Designing a minibinder against a Streptomyces NmrA-like protein

The starting design was a 77-residue minibinder that laid its first strand alongside the N-terminal strand of its target, an NmrA-like domain-containing protein from Streptomyces. Its first helix rested against a neighboring target helix. Every structure and binding outcome here was computed, not measured.

Target sequence: MSTRSFENLYALAPQPTRLPDGREGLLFALPLGKDGRWPLIALDDIAFFARHQLDHWNDWGGRTLRIAAEALTDDQIAAAFERTTGVPSAYQAVDLDDFSRSLPGIGHDLAAMFAFFQDRDLLSRDRDLPALHPELATFSDWLTTTGWDGTAAG

Starting binder: GKKIVILIFNAFFPDPEKMFEDLAEAFKDVFKDHPDPDFEVVIVPPGFDPEDFNPETNPFSQAFIRRFRRFLKELLQ

Folding the sequences together gives this model.
Amino acid sequence: MSTRSFENLYALAPQPTRLPDGREGLLFALPLGKDGRWPLIALDDIAFFARHQLDHWNDWGGRTLRIAAEALTDDQIAAAFERTTGVPSAYQAVDLDDFSRSLPGIGHDLAAMFAFFQDRDLLSRDRDLPALHPELATFSDWLTTTGWDGTAAG
Amino acid sequence: GKKIVILIFNAFFPDPEKMFEDLAEAFKDVFKDHPDPDFEVVIVPPGFDPEDFNPETNPFSQAFIRRFRRFLKELLQ
């Protein structure tokens, strides 16, 4: 089973700033490009699918599952954050090469990850995951449950 | 027997103890019903290609698995 969790955002938390509309808020600056989507899921839902595969081994065993709850653009991340938390939020388009140079040490590796999302459909959902798990949490559900305020955890 | 490996491809976590606590809370009931070696959880830092990553031979994966098992044993007793 392979996936990416919403907690990935802790390492790439939005920056507090004055937004273009004049409000104080959070700026999400990720190099996903116009059409790039980040496939993400909550840790509790990863555990659900792990249990499902183990409990139903005759039908689900030996499979390689690639799971995500949502595949989100920069715009969708910022919009969902503001809608859920009430904190003014915006996104800023970030060039992939500029992003790589902005984070010495880890920027090249993170940029390679985002480039991989831009060029491939990594949301290879193995099944209709919502039908299998109706309580599959959206990003908004995860924000509500965790109370994440947009800061780096740690 | 049953075995799965759960690869969570994440960015760097600045607080490793919080990371282990979140993982343990999410998987605690699965561990009770499906103890080791039925499944293993690995957070894979940036810099590993998801298409070329082999958890069985990668030293980081094996070290993470041992460290997380130790953490769970201490936490759950």
């Amino acid at each position: 089973m392979s996936t990416r969790s919403f907690e990935n955002l802790y390492a790439l938390a939005p920056q507090p700033t004055r937004l273009p509309d004049g409000r104080e808020g959070l700026l999400f600056a990720l190099p996903l490009g116009k059409d790039g989507r980040w496939p993400l899921i909550a840790l509790d839902d990863i555990a659900f699918f792990a249990r499902h595969q183990l409990d139903h081994w005759n039908d689900w065993g030996g499979r390689t599952l690639r799971i995500a709850a949502e595949a989100l653009t920069d715009d969708q991340i910022a919009a969902a954050f503001e809608r859920t938390t009430g904190v003014p939020s915006a996104y800023q388009a970030v060039d992939l090469d500029d992003f790589s140079r902005s984070l010495p040490g880890i920027g090249h590796d993170l940029a390679a990850m985002f480039a991989f999302f831009q060029d491939r459909d990594l949301l290879s959902r193995d099944r209709d995951l919502p039908a299998l798990h109706p309580e599959l949490a959206t990003f908004s559900d995860w924000l509500t449950t965790t109370g994440w305020d947009g800061t780096a955890a740690g | 027997g049953k075995k799965i490996v759960i690869l969570i491809f994440n960015a760097f976590f600045p607080d490793p103890e919080k990371m282990f606590e979140d993982l343990a809370e999410a998987f605690k009931d699965v561990f009770k019903d499906h103890p080791d070696p039925d499944f293993e959880v690995v957070i894979v830092p940036p810099g590993f290609d998801p298409e070329d990553f082999n958890p069985e031979t990668n030293p980081f994966s094996q070290a993470f698995i041992r460290r997380f098992r130790r953490f769970l044993k201490e936490l759950l007793q």

The binder's Val5, Leu7 and Phe9 formed backbone hydrogen bonds with the target's Met1 and Thr3. Beside that pairing, the binder's Ile4, Ile6, Ile8, Leu23, Phe27 and Phe39 covered a largely hydrophobic stretch of the target from Leu43 to Trp57. Each new design was made from the running best, and its mutations were carried forward only if it improved the prediction.

The first design carried I8V, at a strand position where isoleucine had rested on the target's Ile46. This likely made it a far looser binder than the start. Valine touched the target's Arg66 instead, the binder shifted, and the backbone bonds to Met1 disappeared. Valine is only one carbon smaller, which suggests that reaching Ile46 helped hold the strand in place.

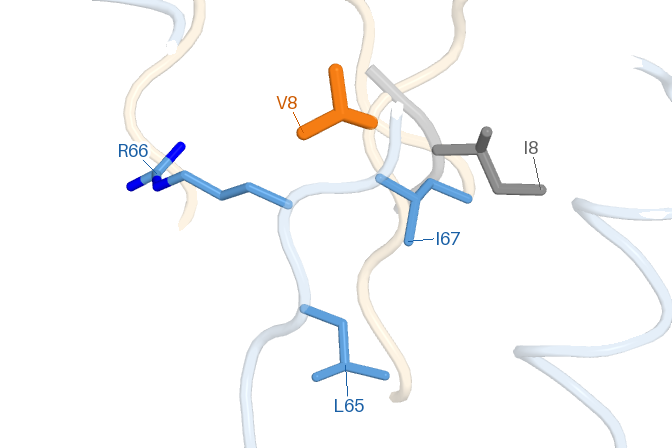
I8V near target Leu65, Arg66 and Ile67, with the earlier binder overlaid, the old side chain gray, the new one orange and target residues blue. Only one of the repeated predictions is pictured each time, with dashes for its possible hydrogen bonds; the discussion ignores those that don't recur across predictions.

Next came V5E, F9Q and L23V. Val5 had paired with the target's Met1, Phe9 had contacted Ser2, Thr3 and Asn8, and Leu23, in the helix, had leaned on Leu43. With these mutations, predicted affinity fell. The backbone bonds survived, Gln9 lay against the target's Arg4, and Val23 still reached Leu43, but the binder's Glu51 lost its salt bridge to the target's Arg120. No single mutation could be blamed.

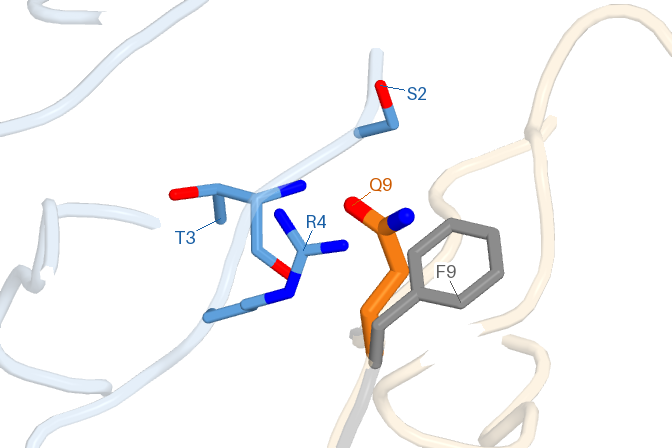
F9Q beside target Ser2, Thr3 and Arg4.

Another design combined I6V, H34Y and E51L. Ile6 had touched the target's Met1 and Ala50, while in the binder's loops His34 had met Leu54 and Asp55, and Glu51 had paired with Arg120. The computed verdict was that the trio strengthened binding, and it became the running best. Val6 kept the Met1 contact, Tyr34 kept both of histidine's partners, and Leu51 settled on the target's Phe116. Trading a salt bridge for hydrophobic contact may have helped, as may the larger ring at position 34, but neither was tested alone.

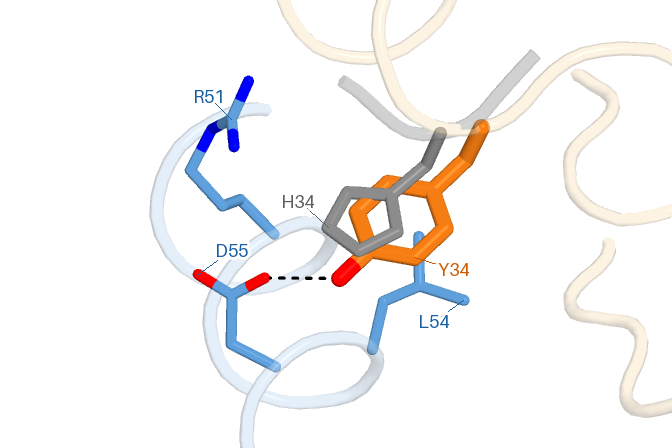
H34Y with target Arg51, Leu54 and Asp55.

On that new background, L7H changed a strand residue whose backbone bonded to the target's Met1 and Thr3. It likely made the binder far looser than the running best. Histidine preserved those bonds, although the binder's Lys2 stopped packing against the target's Leu54, and its Ala11 left the target's Leu12. These small changes did not readily explain so large a drop.

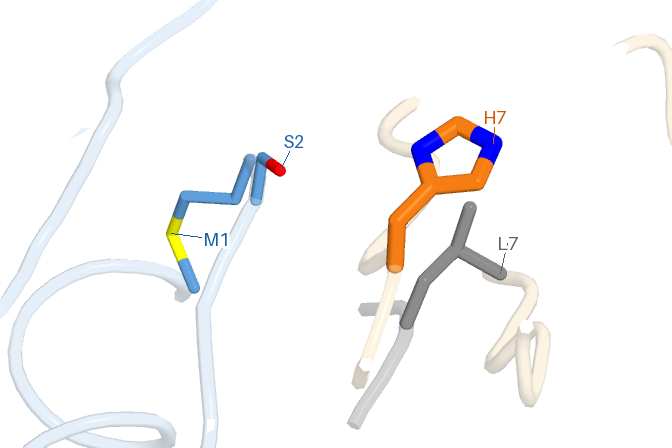
L7H next to target Met1 and Ser2.

The mutation I4K replaced a strand isoleucine nestled among the target's Gln53, Leu54 and Trp57. Modelled affinity fell sharply. Lysine only grazed Trp57, and the binder moved so that its Lys3 took over contacts previously made by Lys2. This mostly nonpolar patch probably suited a branched hydrocarbon better than a flexible, charged side chain.

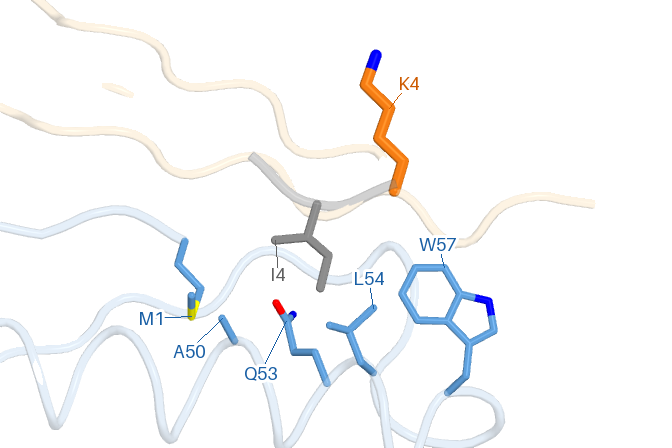
I4K among target Met1, Ala50, Gln53, Leu54 and Trp57.

V6R, L7F and F9W were then made together in the first strand, where Val6 had touched the target's Met1, Leu7 had paired with Met1 and Thr3, and Phe9 had met Thr3, Arg4 and Asn8. The prediction was that they greatly weakened binding. The strand relocated, with Arg6 pairing with the target's Leu65 and both new aromatic rings reaching Ile46. The bulkier side chains may have favored that hydrophobic surface at the expense of the original pairing.

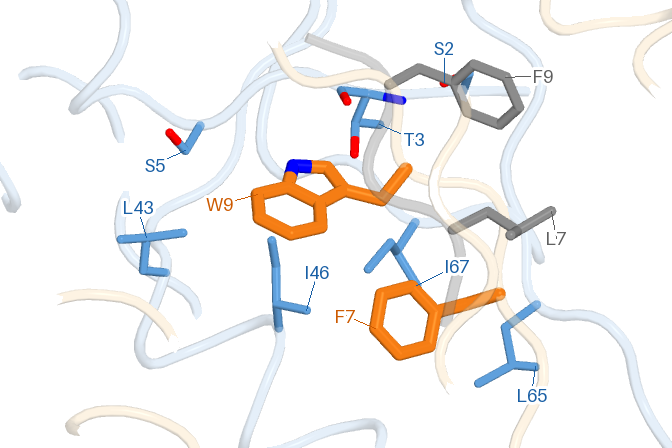
F9W and L7F with target Ser2, Thr3, Leu43, Ile46, Leu65 and Ile67, the earlier binder overlaid.

In a binder loop, P50D replaced a proline that lay against the target's Phe116. The result was likely a far looser binder. Aspartate found no lasting partner, and the binder adopted a different pose. Proline both stiffens a loop and offers a nonpolar face to an aromatic ring, and aspartate probably supplied neither benefit.

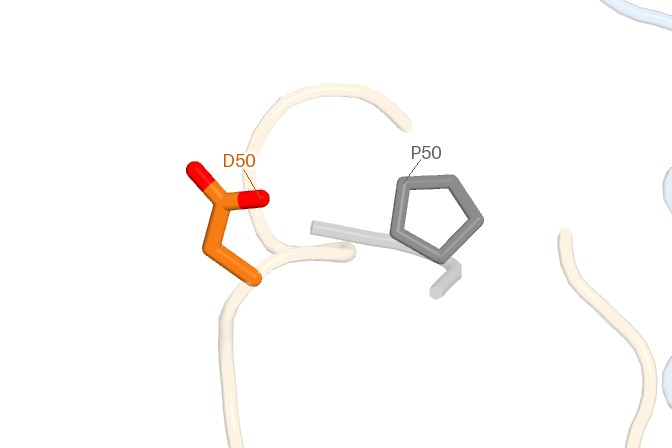
P50D with the earlier binder overlaid.

The binder's helix was modified through F27Q, where phenylalanine had covered the target's Ile46 and Ala47. Predicted affinity dropped steeply. No reliable bound arrangement emerged, so glutamine's contacts could not be described. A polar amide was presumably a poor substitute for a large ring on this hydrophobic surface.

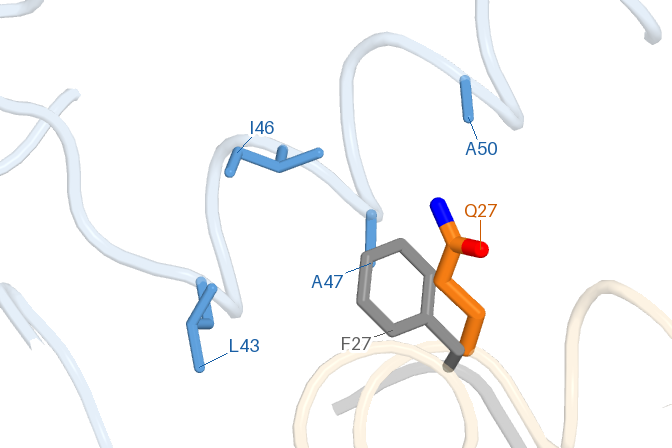
F27Q with target Leu43, Ile46, Ala47 and Ala50.

F39W enlarged a ring on the binder's second strand that touched the target's Ala50 and Leu54. This was predicted to weaken binding substantially. Tryptophan retained only Leu54, and the binder's Leu23 came away from the target's Leu43. The larger ring may have fitted poorly enough to disturb packing elsewhere.

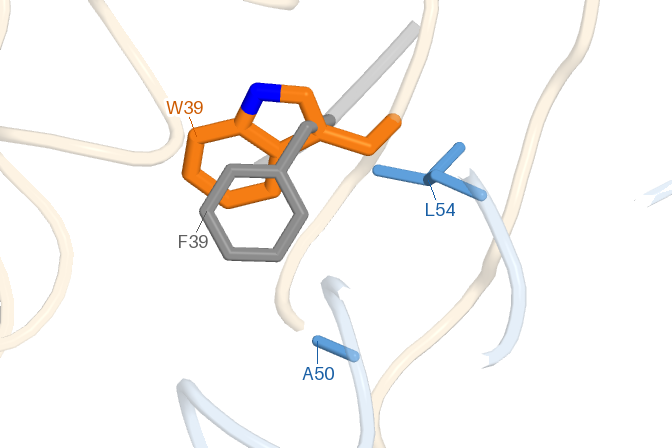
F39W beside target Ala50 and Leu54.

The next design joined L7R and F9Y, at positions paired with the target's N-terminal strand, to D22T, where a helix aspartate had brushed the target's Tyr10 and Leu43. Together they likely made the binder looser than the running best. Arg7 and Tyr9 kept the backbone bonds and added contact with the target's Ser2, while Thr22 stayed peripheral. However, the binder's Ile8 lost the target's Ile46, and Pro14 lost Tyr10, which may have outweighed those gains.

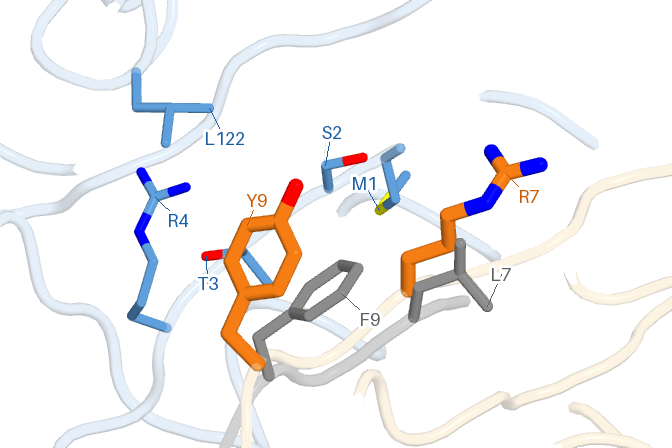
F9Y and L7R with target Met1, Ser2, Thr3, Arg4 and Leu122.

The same strand-pairing residues and lightly engaged aspartate were then changed through L7H, F9Q and D22R. Computed affinity held roughly steady, and the running best stayed in place. The backbone bonds persisted, Gln9 reached the target's Met113, and Arg22 lay against Tyr10. Since L7H alone had been so costly, one or both of its companions apparently compensated, a reminder that a mutation's effect depends on its company.

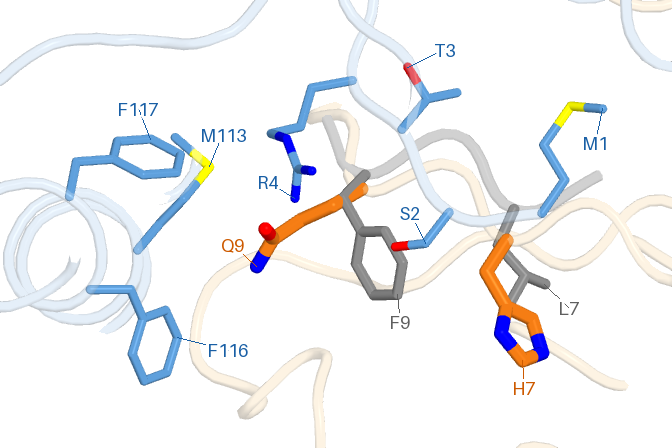
F9Q and L7H with target Met1, Ser2, Thr3, Arg4, Met113, Phe116 and Phe117.

V6A trimmed the strand valine that rested on the target's Met1. The expectation from modelling was much weaker binding. Alanine merely skimmed the target's Thr64 and Leu65 in a shifted pose, and the binder's Lys2 lost its hold on Leu54. Both isoleucine and valine had supported the original arrangement, so a lone methyl group was probably too little to seat the strand.

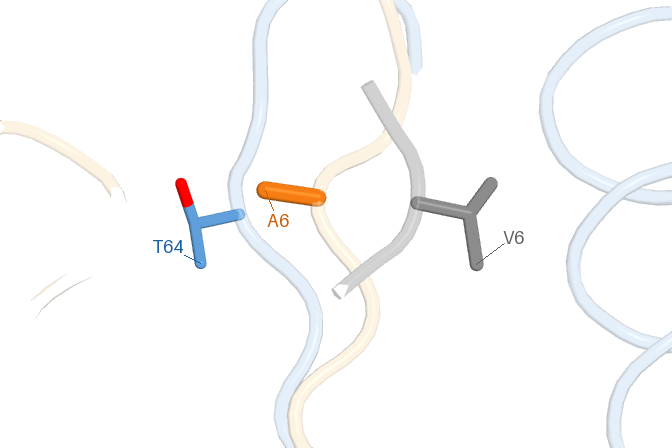
V6A near target Thr64, with the earlier binder overlaid.

D22L put a hydrophobic residue at the helix position where aspartate had made only glancing contact with the target's Tyr10 and Leu43. It likely gave a looser binder. Leucine did pack against Tyr10, but the binder's Pro14 lost the target's Tyr10 and Ala11, and its Asn10 lost a hydrogen bond to the target's Asn8. The new contact seems to have come at the price of more useful ones.

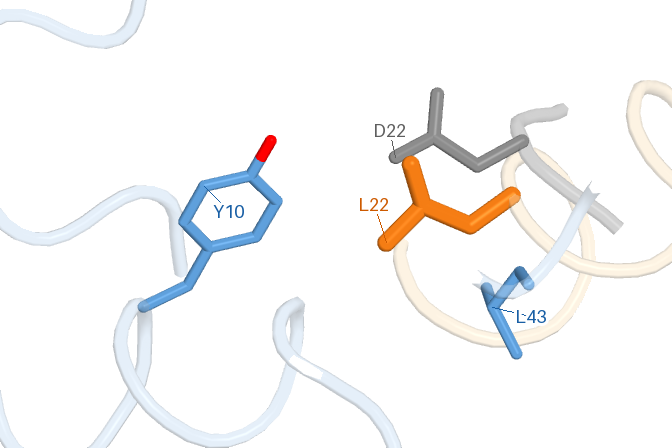
D22L beside target Tyr10 and Leu43.

F9P, F39L and L51E altered separate regions at once. Phe9 had bonded to the target's Thr3 and Asn8, Phe39 had covered Ala50 and Leu54, and Leu51 had touched Phe116. Predicted affinity fell a long way. In a shifted pose, Pro9 hardly reached the target's Ser2, Leu39 had no stable partner, and Glu51 formed a salt bridge with Arg66. Proline lacks the backbone NH used in strand pairing, making it a plausible culprit, though the other mutations may have contributed.

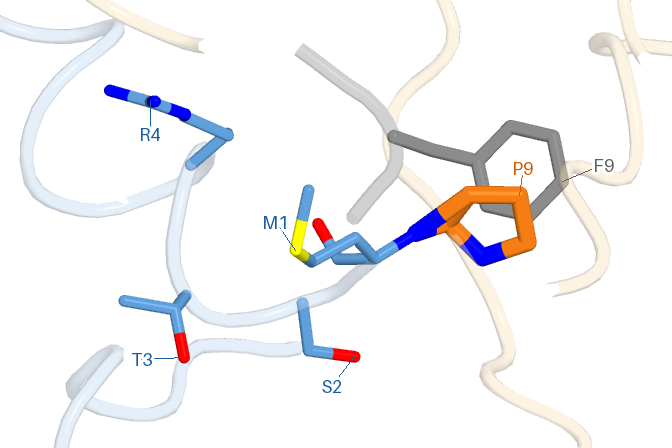
F9P with target Met1, Ser2, Thr3 and Arg4.

Another design carried K2S, L7Y and D22N. Lys2 had lain against the target's Leu54 and Trp57 and hydrogen-bonded to the Leu54 backbone, Leu7 had paired with Met1 and Thr3, and Asp22 had sat at the rim. The combination was predicted to weaken binding severely. Ser2 kept only Trp57, Tyr7 and Asn22 behaved much like their predecessors, and the binder's Asn10 lost the target's Asn8. Serine's shorter reach may explain part of the decline.

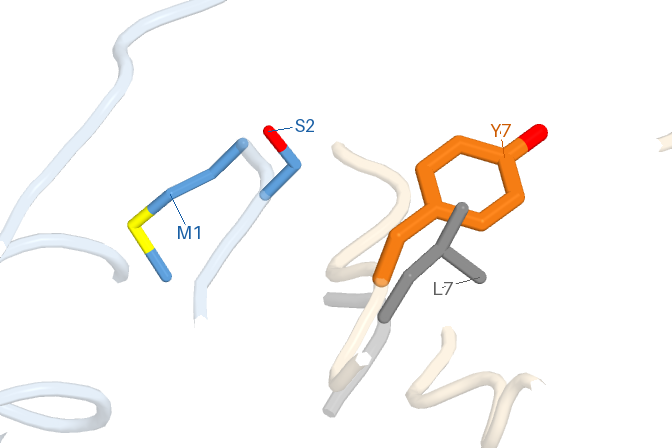
L7Y next to target Met1 and Ser2.

K3R exchanged one positive residue for another just before the binder's first strand, where lysine had lightly touched the target's Trp57. It likely made the binder tighter than the running best, and it was kept. Arginine also just brushed Trp57, and the binder's Ala11 lost contact with the target's Leu12, so the contacts did not explain the gain.

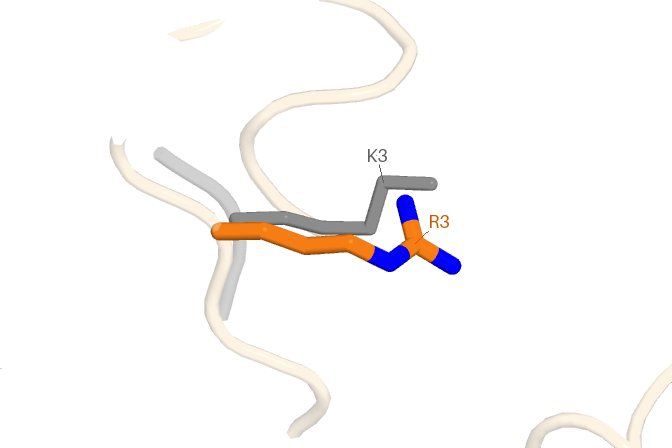
A close-up of K3R on the binder.

That design, carrying K3R, I6V, H34Y and E51L, was the best overall. Its interface was modelled with confidence, and it was predicted to bind far better than the start.

Final binder: GKRIVVLIFNAFFPDPEKMFEDLAEAFKDVFKDYPDPDFEVVIVPPGFDPLDFNPETNPFSQAFIRRFRRFLKELLQ

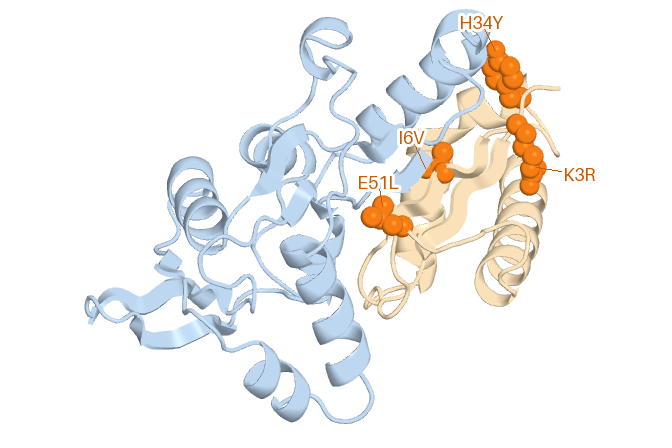
The whole final complex, with the target pale blue, the binder pale orange and side chains that differ from the start as orange spheres.

Against this target, the predictions favored a binder strand whose backbone at positions 5, 7 and 9 paired with the target's Met1 and Thr3, followed by Asn10 bonding to the target's Asn8. They favored branched hydrophobic side chains in between: Ile4 against the target's Leu54 and Trp57, valine or isoleucine at position 6 against Met1, and Ile8 against Ile46. Phenylalanine suited binder positions 27 and 39, over the target's helix, with Lys2 and Tyr34 adding hydrogen bonds around Leu54 and Asp55. The preferred design also had arginine at position 3 and a nonpolar Pro50 and Leu51 near the target's Phe116 and Leu122.

The predictions argued against shrinking binder position 6 to alanine or position 8 to valine, placing charged or polar groups at 4, 27 or 50, and enlarging 39. Leucine remained the safest choice at 7, and proline at 9 looked risky. Extra contact at the rim, as at position 22, was not enough by itself to improve predicted binding.